# Mutating a minibinder against a DUF3224 protein

The target is a DUF3224 domain-containing protein from Actinomycetes.

Target sequence: MGKTATGTMKWEPWQPQPYAVQDGGPVLSRGTVVNHYTGDLVATGALECLVLTEADGTSPFQGLERVTGSLDGRQGSFVFRLDGVVRPGTAEATLTVVPDSGTGDLKGLRGEARYTSGNVGPDGHAEFTFEYELD

Starting binder: SRRERDKEEVVRLALAAAEAREAGRPDAEELLERAKERLREVLRKHGLPEEKVDSRVAAMQGGFEFGFHTPEAVRIYVNLLFRDVR

The two are predicted to dock like this:
Amino acid sequence: MGKTATGTMKWEPWQPQPYAVQDGGPVLSRGTVVNHYTGDLVATGALECLVLTEADGTSPFQGLERVTGSLDGRQGSFVFRLDGVVRPGTAEATLTVVPDSGTGDLKGLRGEARYTSGNVGPDGHAEFTFEYELD
Amino acid sequence: SRRERDKEEVVRLALAAAEAREAGRPDAEELLERAKERLREVLRKHGLPEEKVDSRVAAMQGGFEFGFHTPEAVRIYVNLLFRDVR
């Protein structure tokens, strides 16, 4: 019997840090991003990610995000594993709760989330949906 | 080479936009539009198909929004936008 949480996520300004440049190829970058969740999840996420940027701006990324706060009133922390893509003007991602990463009242948390954004500029935000279960 | 000089001009314009954005200056968007216009002109000049020109200009906007704003990052990203340019 699963539960659904919905809300909005906004990120603090951040800068990708290029660390490998392929001659004639895409750019690898790393980043640290602070995310602020509101809605059914009220939390701060600390994301460490790797990003591959292509010449047309398509930028697949992966990362791990420690989320600390309240999910439907239950306080604790957990880790999302993120897989996503940023394109000029848009972003989307699939997030999976890392098994056994939950703490506090979130022990045993399992689930998957998605977010999408049609505004990835400085005033941007993403809408998210999180399907979860607790042990 | 002419390609390199043209690329360096685009780097200069993109960096000016990034610096303005980081300083909170109101002309950052205008400077970015100048960089994008020049990128379009240069890519056309060097024979890139129009479809790719459009995508590279959009990518410049995307990279700016994404945060490639330091001199090193701007240069690296603009170099990427010149992929396959003769």
């Amino acid at each position: 019997m699963g539960k659904t949480a919905t809300g909005t996520m906004k990120w603090e300004p951040w800068q990708p840090q290029p660390y490998a440049v392929q001659d004639g190829g895409p750019v690898l970058s790393r980043g640290t991003v602070v995310n602020h969740y509101t809605g059914d999840l009220v939390a701060t996420g600390a994301l460490e990610c790797l990003v591959l940027t292509e010449a047309d701006g398509t930028s697949p990324f992966q990362g791990l995000e420690r989320v600390t706060g309240s999910l439907d009133g239950r306080q604790g922390s957990f880790v999302f594993r993120l897989d996503g893509v940023v394109r000029p003007g848009t972003a989307e991602a699939t997030l999976t709760v890392v098994p056994d990463s939950g703490t506090g009242d979130l022990k045993g948390l399992r689930g998957e989330a998605r977010y999408t954004s049609g505004n990835v500029g400085p005033d941007g935000h993403a809408e998210f949906t999180f399907e979860y279960e607790l042990d | 080479s002419r390609r390199e000089r043209d690329k360096e001009e685009v780097v200069r314009l993109a960096l000016a936009a990034a610096e303005a954005r980081e300083a909170g200056r109101p002309d950052a968007e205008e400077l970015l539009e100048r960089a994008k216009e020049r990128l379009r002109e240069v890519l056309r000049k060097h024979g890139l198909p129009e479809e790719k020109v459009d995508s590279r200009v959009a990518a410049m906007q995307g990279g700016f929004e994404f945060g490639f704003h330091t001199p090193e990052a701007v240069r690296i990203y603009v170099n990427l936008l010149f992929r396959d340019v003769r």

Nothing here comes from a binding experiment: all structures and outcomes are predictions.

## Round 1: A59L, F66L and G67K

The binder's A59 rests against target D56, its F66 nestles among target W14, P16, V51 and V86, and its G67 grazes target W14, Q15 and P16. With all three mutations applied, predicted binding is greatly reduced.

No reliable binding mode emerges, so contacts cannot show which mutation is responsible. The starting design remains the current lead.

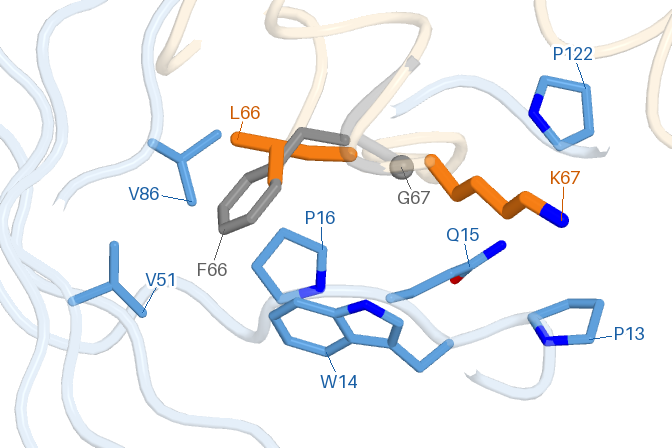
F66L and G67K overlaid on the earlier pose near target W14, P16, V51 and V86, with old side chains gray, new ones orange and target residues blue. Only one of the repeated predictions is pictured each time, with dashes for its possible hydrogen bonds; some don't hold up in repeat predictions, and the text doesn't count them.

## Round 2: E65D, F66A and Y77R

Binder E65 lies against target G121, beside the hydrophobic contacts of binder F66, while Y77 on helix 4 touches target T53. Predicted affinity for this trio drops sharply.

The variant cannot be placed with confidence. Losing two aromatic rings is a plausible cause, but their effects are not separated here.

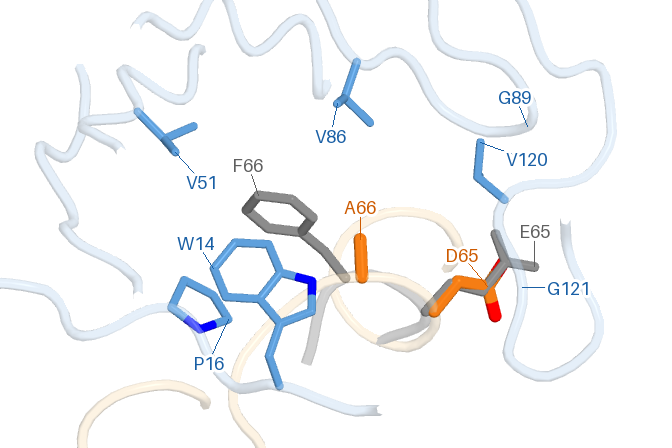
F66A and E65D overlaid on the earlier pose near target W14, P16, V86 and G121.

## Round 3: E65D

This time only the helix 3 glutamate beside target G121 changes. If E65D is introduced alone, the computed verdict for binding is an improvement.

D65 still touches G121, so the contacts do not explain the gain. Perhaps a shorter, less flexible side chain holds the same charge in a better place. E65D is carried forward in the current lead.

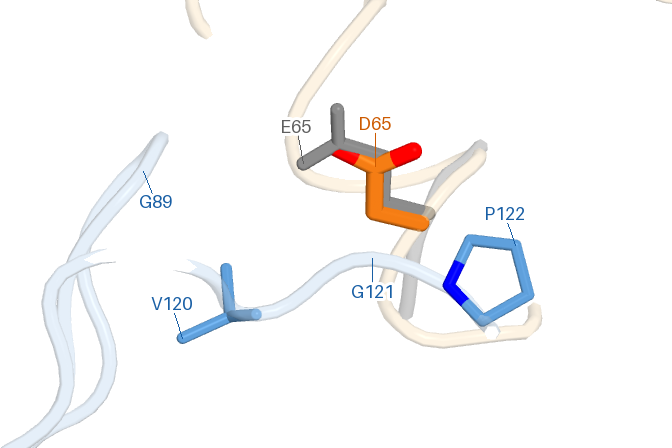
E65D beside target V120, G121 and P122.

## Round 4: F66L, H69F and A73F

In the binder, F66 covers the patch around target W14, loop residue H69 brushes target Q15, and A73 on helix 4 meets target P18. With these mutations, modelled binding comes out weaker than for the current lead.

L66 keeps target W14 and V86 and forms a backbone hydrogen bond with W14, but loses P16 and V51. F69 makes no lasting contact, while F73 spreads over target P16, P18, V27 and S29. Binder F68 trades target P18 for T53, and binder E22 loses its hydrogen bond to Q15. The new contacts apparently fail to offset the losses.

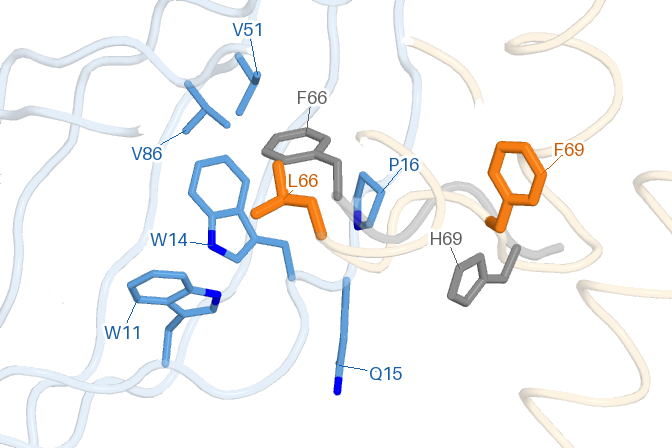
F66L and H69F with target W14, Q15, P16 and V86.

## Round 5: G67A

G67 sits in the binder loop after helix 3, only skimming target W14 through P16. The predicted consequence of G67A for complex formation is a large loss.

One added methyl group leaves no dependable pose. The loop may need a backbone shape that favors glycine, or there may be no room for a side chain.

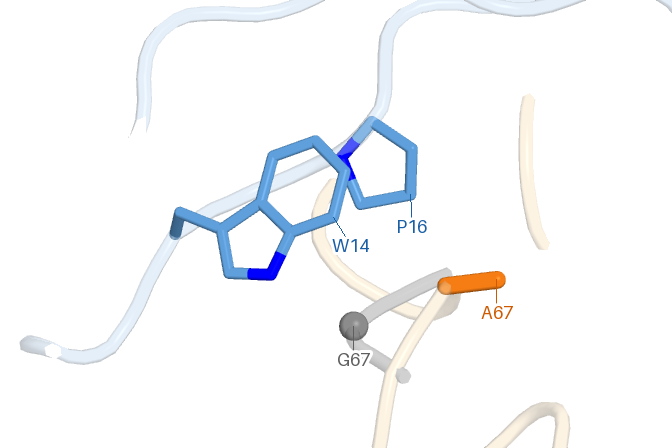
G67A overlaid on the earlier pose beside target W14 and P16.

## Round 6: D65M

The binder's aspartate against target G121 becomes methionine. The variant's predicted grip on the target is far looser than before.

No convincing complex forms. With aspartate ahead of glutamate and methionine far behind, this position seems to prefer a short, acidic side chain.

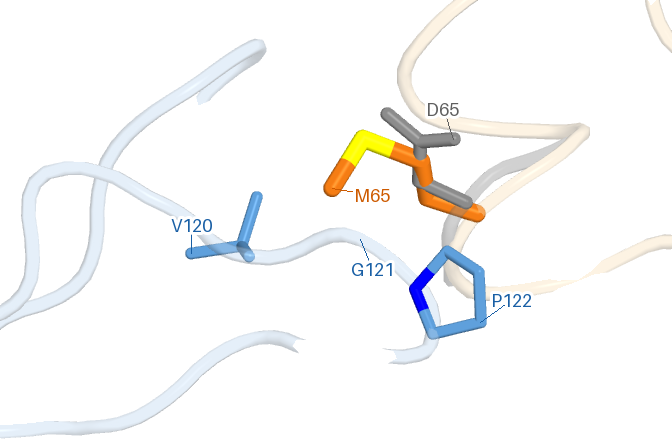
D65M overlaid on the earlier pose near target V120, G121 and P122.

## Round 7: A59W and L80H

Binder A59 touches target D56, and L80 on helix 4 fits against target V27, T53, E54 and A55. With both mutations applied, binding is expected to be much reduced.

The binder's placement becomes uncertain. Tryptophan could crowd a small space, and polar histidine could be a poor substitute for leucine; either might be enough.

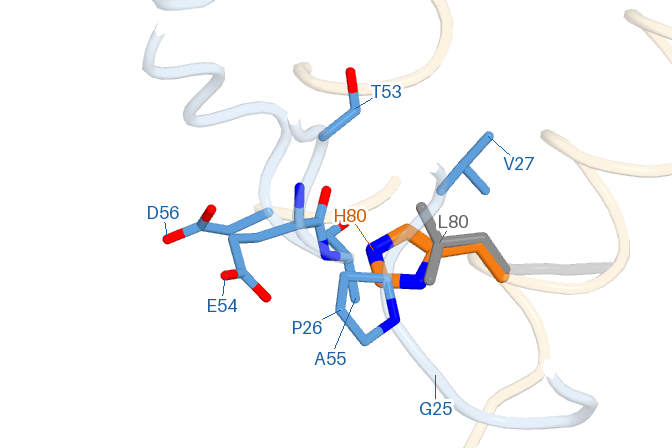
L80H overlaid on the earlier pose among target V27, T53, E54 and A55.

## Round 8: F66A

This mutation alone removes the binder ring that contacts target W14, P16, V51 and V86. Computed affinity goes steeply down.

There is no trustworthy pose, which suggests that F66 is a hydrophobic anchor whose patch alanine cannot span. Its removal could also account for round 2.

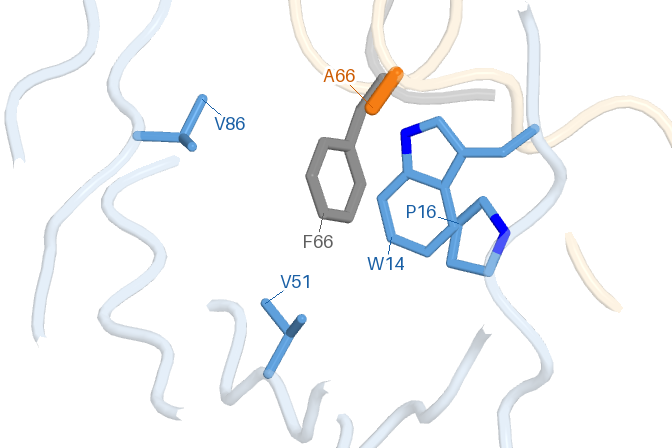
F66A overlaid on the earlier pose with target W14, P16, V51 and V86.

## Round 9: F68V

The binder's loop residue F68 lies across target P16 and P18. If valine replaces it, the predicted verdict is severely impaired binding.

V68 reaches only P16, and binder F66 loses target V51. Binder Y77 gains contact with target V27 and a hydrogen bond to S29, without rescuing the design. Aromatic rings stack well against prolines, and valine is probably too short to do that job.

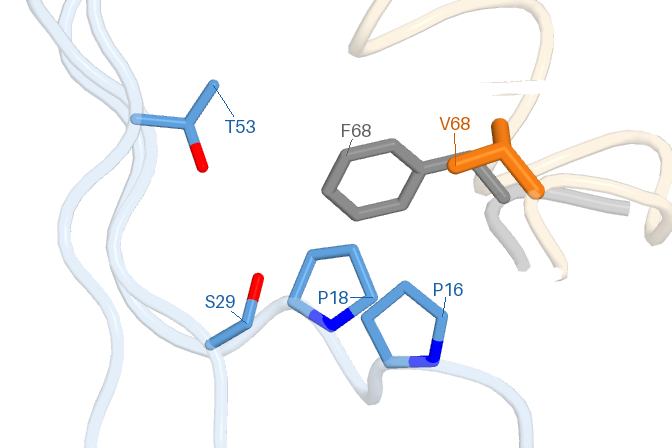
F68V with target P16, P18, S29 and T53.

## Round 10: N79F

N79 on binder helix 4 hydrogen-bonds to target D23. With N79F, modelled binding comes out far weaker than for the current lead.

No clear docking arrangement remains. Phenylalanine cannot make that hydrogen bond, and a greasy ring likely suits the acidic neighbor poorly.

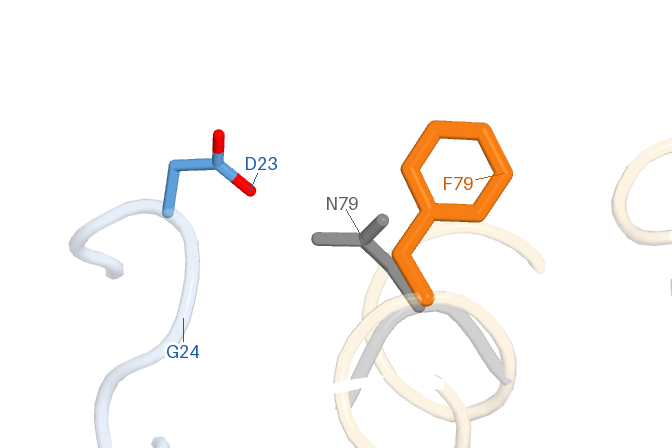
N79F overlaid on the earlier pose beside target D23 and G24.

## Round 11: S55T, F68Y and I76A

On the binder, S55 in helix 3 grazes target D56, F68 covers target P16 and P18, and I76 in helix 4 meets target P18, V21 and V27. The computed consequence for complex formation is a gain.

T55 now rests against D56, and A76 keeps V21 and V27 while giving up P18. Y68 touches target P16 and T53 and hydrogen-bonds to S29 and T53. Keeping the ring while adding a hydroxyl is an attractive explanation, though no variant isolates it. All three mutations join the current lead.

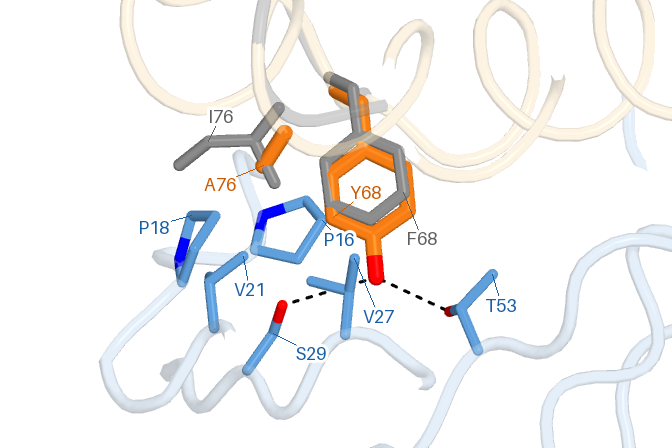
F68Y and I76A with target P16, P18, V27, S29 and T53.

## Round 12: R21Y

R21 on binder helix 1 makes only glancing contact with target P122. The R21Y variant's predicted grip is about as tight as before.

Y21 settles against P122, but this seemingly peripheral contact adds little. The current lead is unchanged.

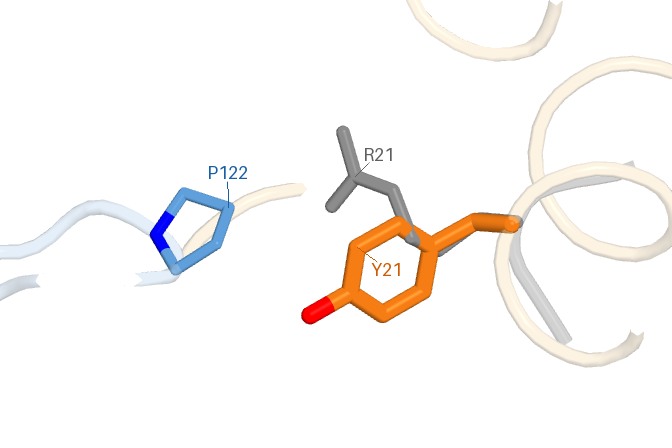
R21Y beside target P122.

## Round 13: R21Y and E22M

R21Y returns alongside a mutation at binder E22, which hydrogen-bonds to target Q15. With the pair applied, binding is predicted to be enhanced.

Y21 only brushes target P13, while M22 lies against Q15. Binder H69 now touches and hydrogen-bonds to Q15, and binder F66 gains a backbone hydrogen bond to target W14. Since R21Y alone changes little, E22M appears to make the difference, perhaps by freeing Q15 to engage the binder's loop. Both mutations enter the current lead.

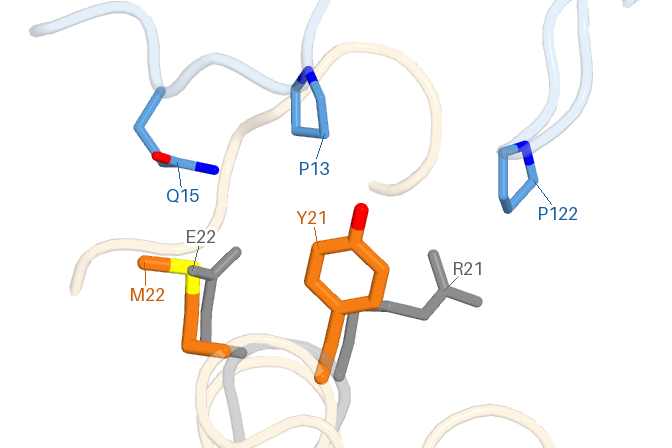
E22M and R21Y with target P13, Q15 and P122.

## Round 14: Y68W, T70H and Y77L

Binder Y68 hydrogen-bonds to target S29 and T53, its loop neighbor T70 touches target Q15, and binder Y77 leans on T53. Predicted affinity for this combination falls a long way.

W68 contacts target P16, P18, V27 and S29 but loses the hydrogen bonds. H70 keeps Q15, and L77 has no consistent partner. Binder M22, R56 and F66 also lose target Q15, A55 and P16, respectively. Disengaging from T53 may unsettle the wider interface.

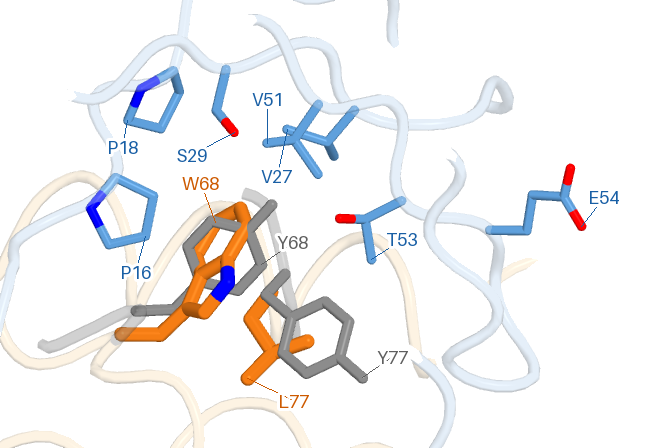
Y68W and Y77L with target P16, P18, V27, S29 and T53.

## Round 15: M22V, A73W and L80Y

The binder's M22 touches target Q15, its A73 meets target P18, and its L80 sits among target P26, V27 and T53 through A55. If all three change, the computed verdict for binding is a major impairment.

V22 loses Q15, W73 reaches P18 and T53, and Y80 exchanges V27 and T53 for target G24 and G25. Binder Y77 gains target V27 and E54, but binder R56 loses A55, and binder F66 loses target P16 and V51. The bulkier rings may shift the binder away from its anchoring patch.

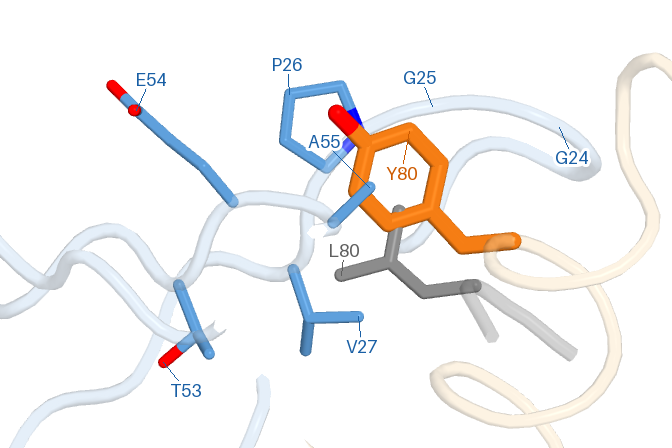
L80Y with target G24, G25, P26, E54 and A55.

## Round 16: R56H, A59R and Y77F

Binder R56, A59 and Y77 contact target A55, D56 and T53, respectively. With these mutations, predicted binding comes out much weaker than for the current lead.

No reliable pose is available to explain why. Arginine near an aspartate looks appealing by charge, but position 59 may lack the space.

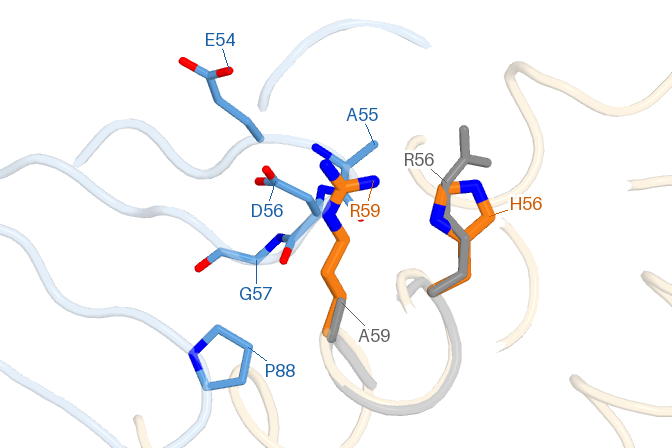
A59R and R56H overlaid on the earlier pose near target A55, D56 and G57.

## Round 17: T55R, A59L and L80W

Binder T55 and A59 both meet target D56, while binder L80 occupies the surface around target V27 and T53. The predicted consequence of enlarging all three is a heavy loss in complex formation.

Again the binder cannot be confidently positioned. Crowding is plausible, though no single mutation can be blamed.

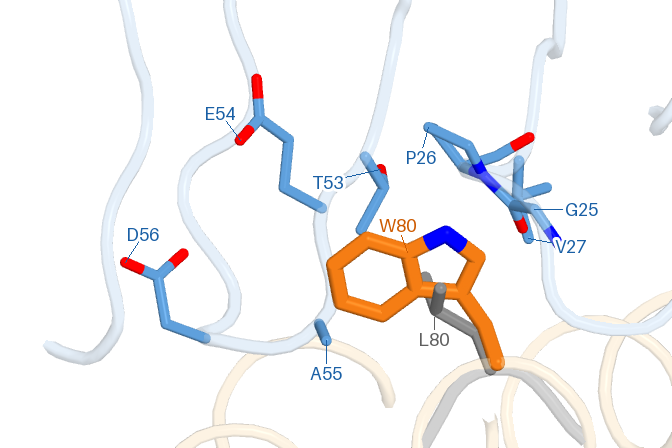
L80W overlaid on the earlier pose among target P26, V27, T53 and A55.

## The final design

The best design carries R21Y, E22M, S55T, E65D, F68Y and I76A. It is predicted to bind far better than the start, with a confidently modelled interface.

Final sequence: SRRERDKEEVVRLALAAAEAYMAGRPDAEELLERAKERLREVLRKHGLPEEKVDTRVAAMQGGFDFGYHTPEAVRAYVNLLFRDVR

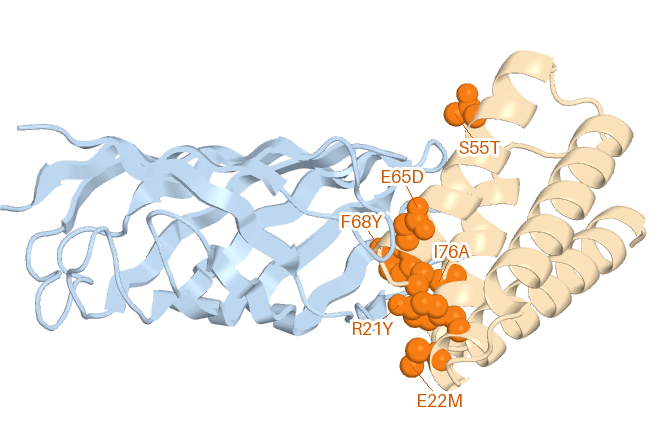
The final complex, with the target pale blue, the binder pale orange and side chains that differ from the start as orange spheres.

## What this target wants from a binder

The predictions favor an aromatic center: binder F66 on target W14, P16, V51 and V86, and binder Y68 against target P16 with hydrogen bonds to S29 and T53. They also favor glycine between those rings, a short acid at binder position 65, and asparagine at 79 to pair with target D23. Around target Q15, the preferred arrangement has binder M22 supplying nonpolar contact and binder H69 the hydrogen bond.

Less certainly, because they change only in combinations, the predictions favor keeping the binder's compact T55, A59, A73 and A76, along with R56 against target A55 and both Y77 and L80 against target T53.

The clearest things to avoid in the binder are shrinking the rings at 66 or 68, adding a side chain at 67, and making 65 or 79 hydrophobic. Extra bulk at 59, 73 or 80 also deserves caution, since every variant carrying it is predicted to bind less well.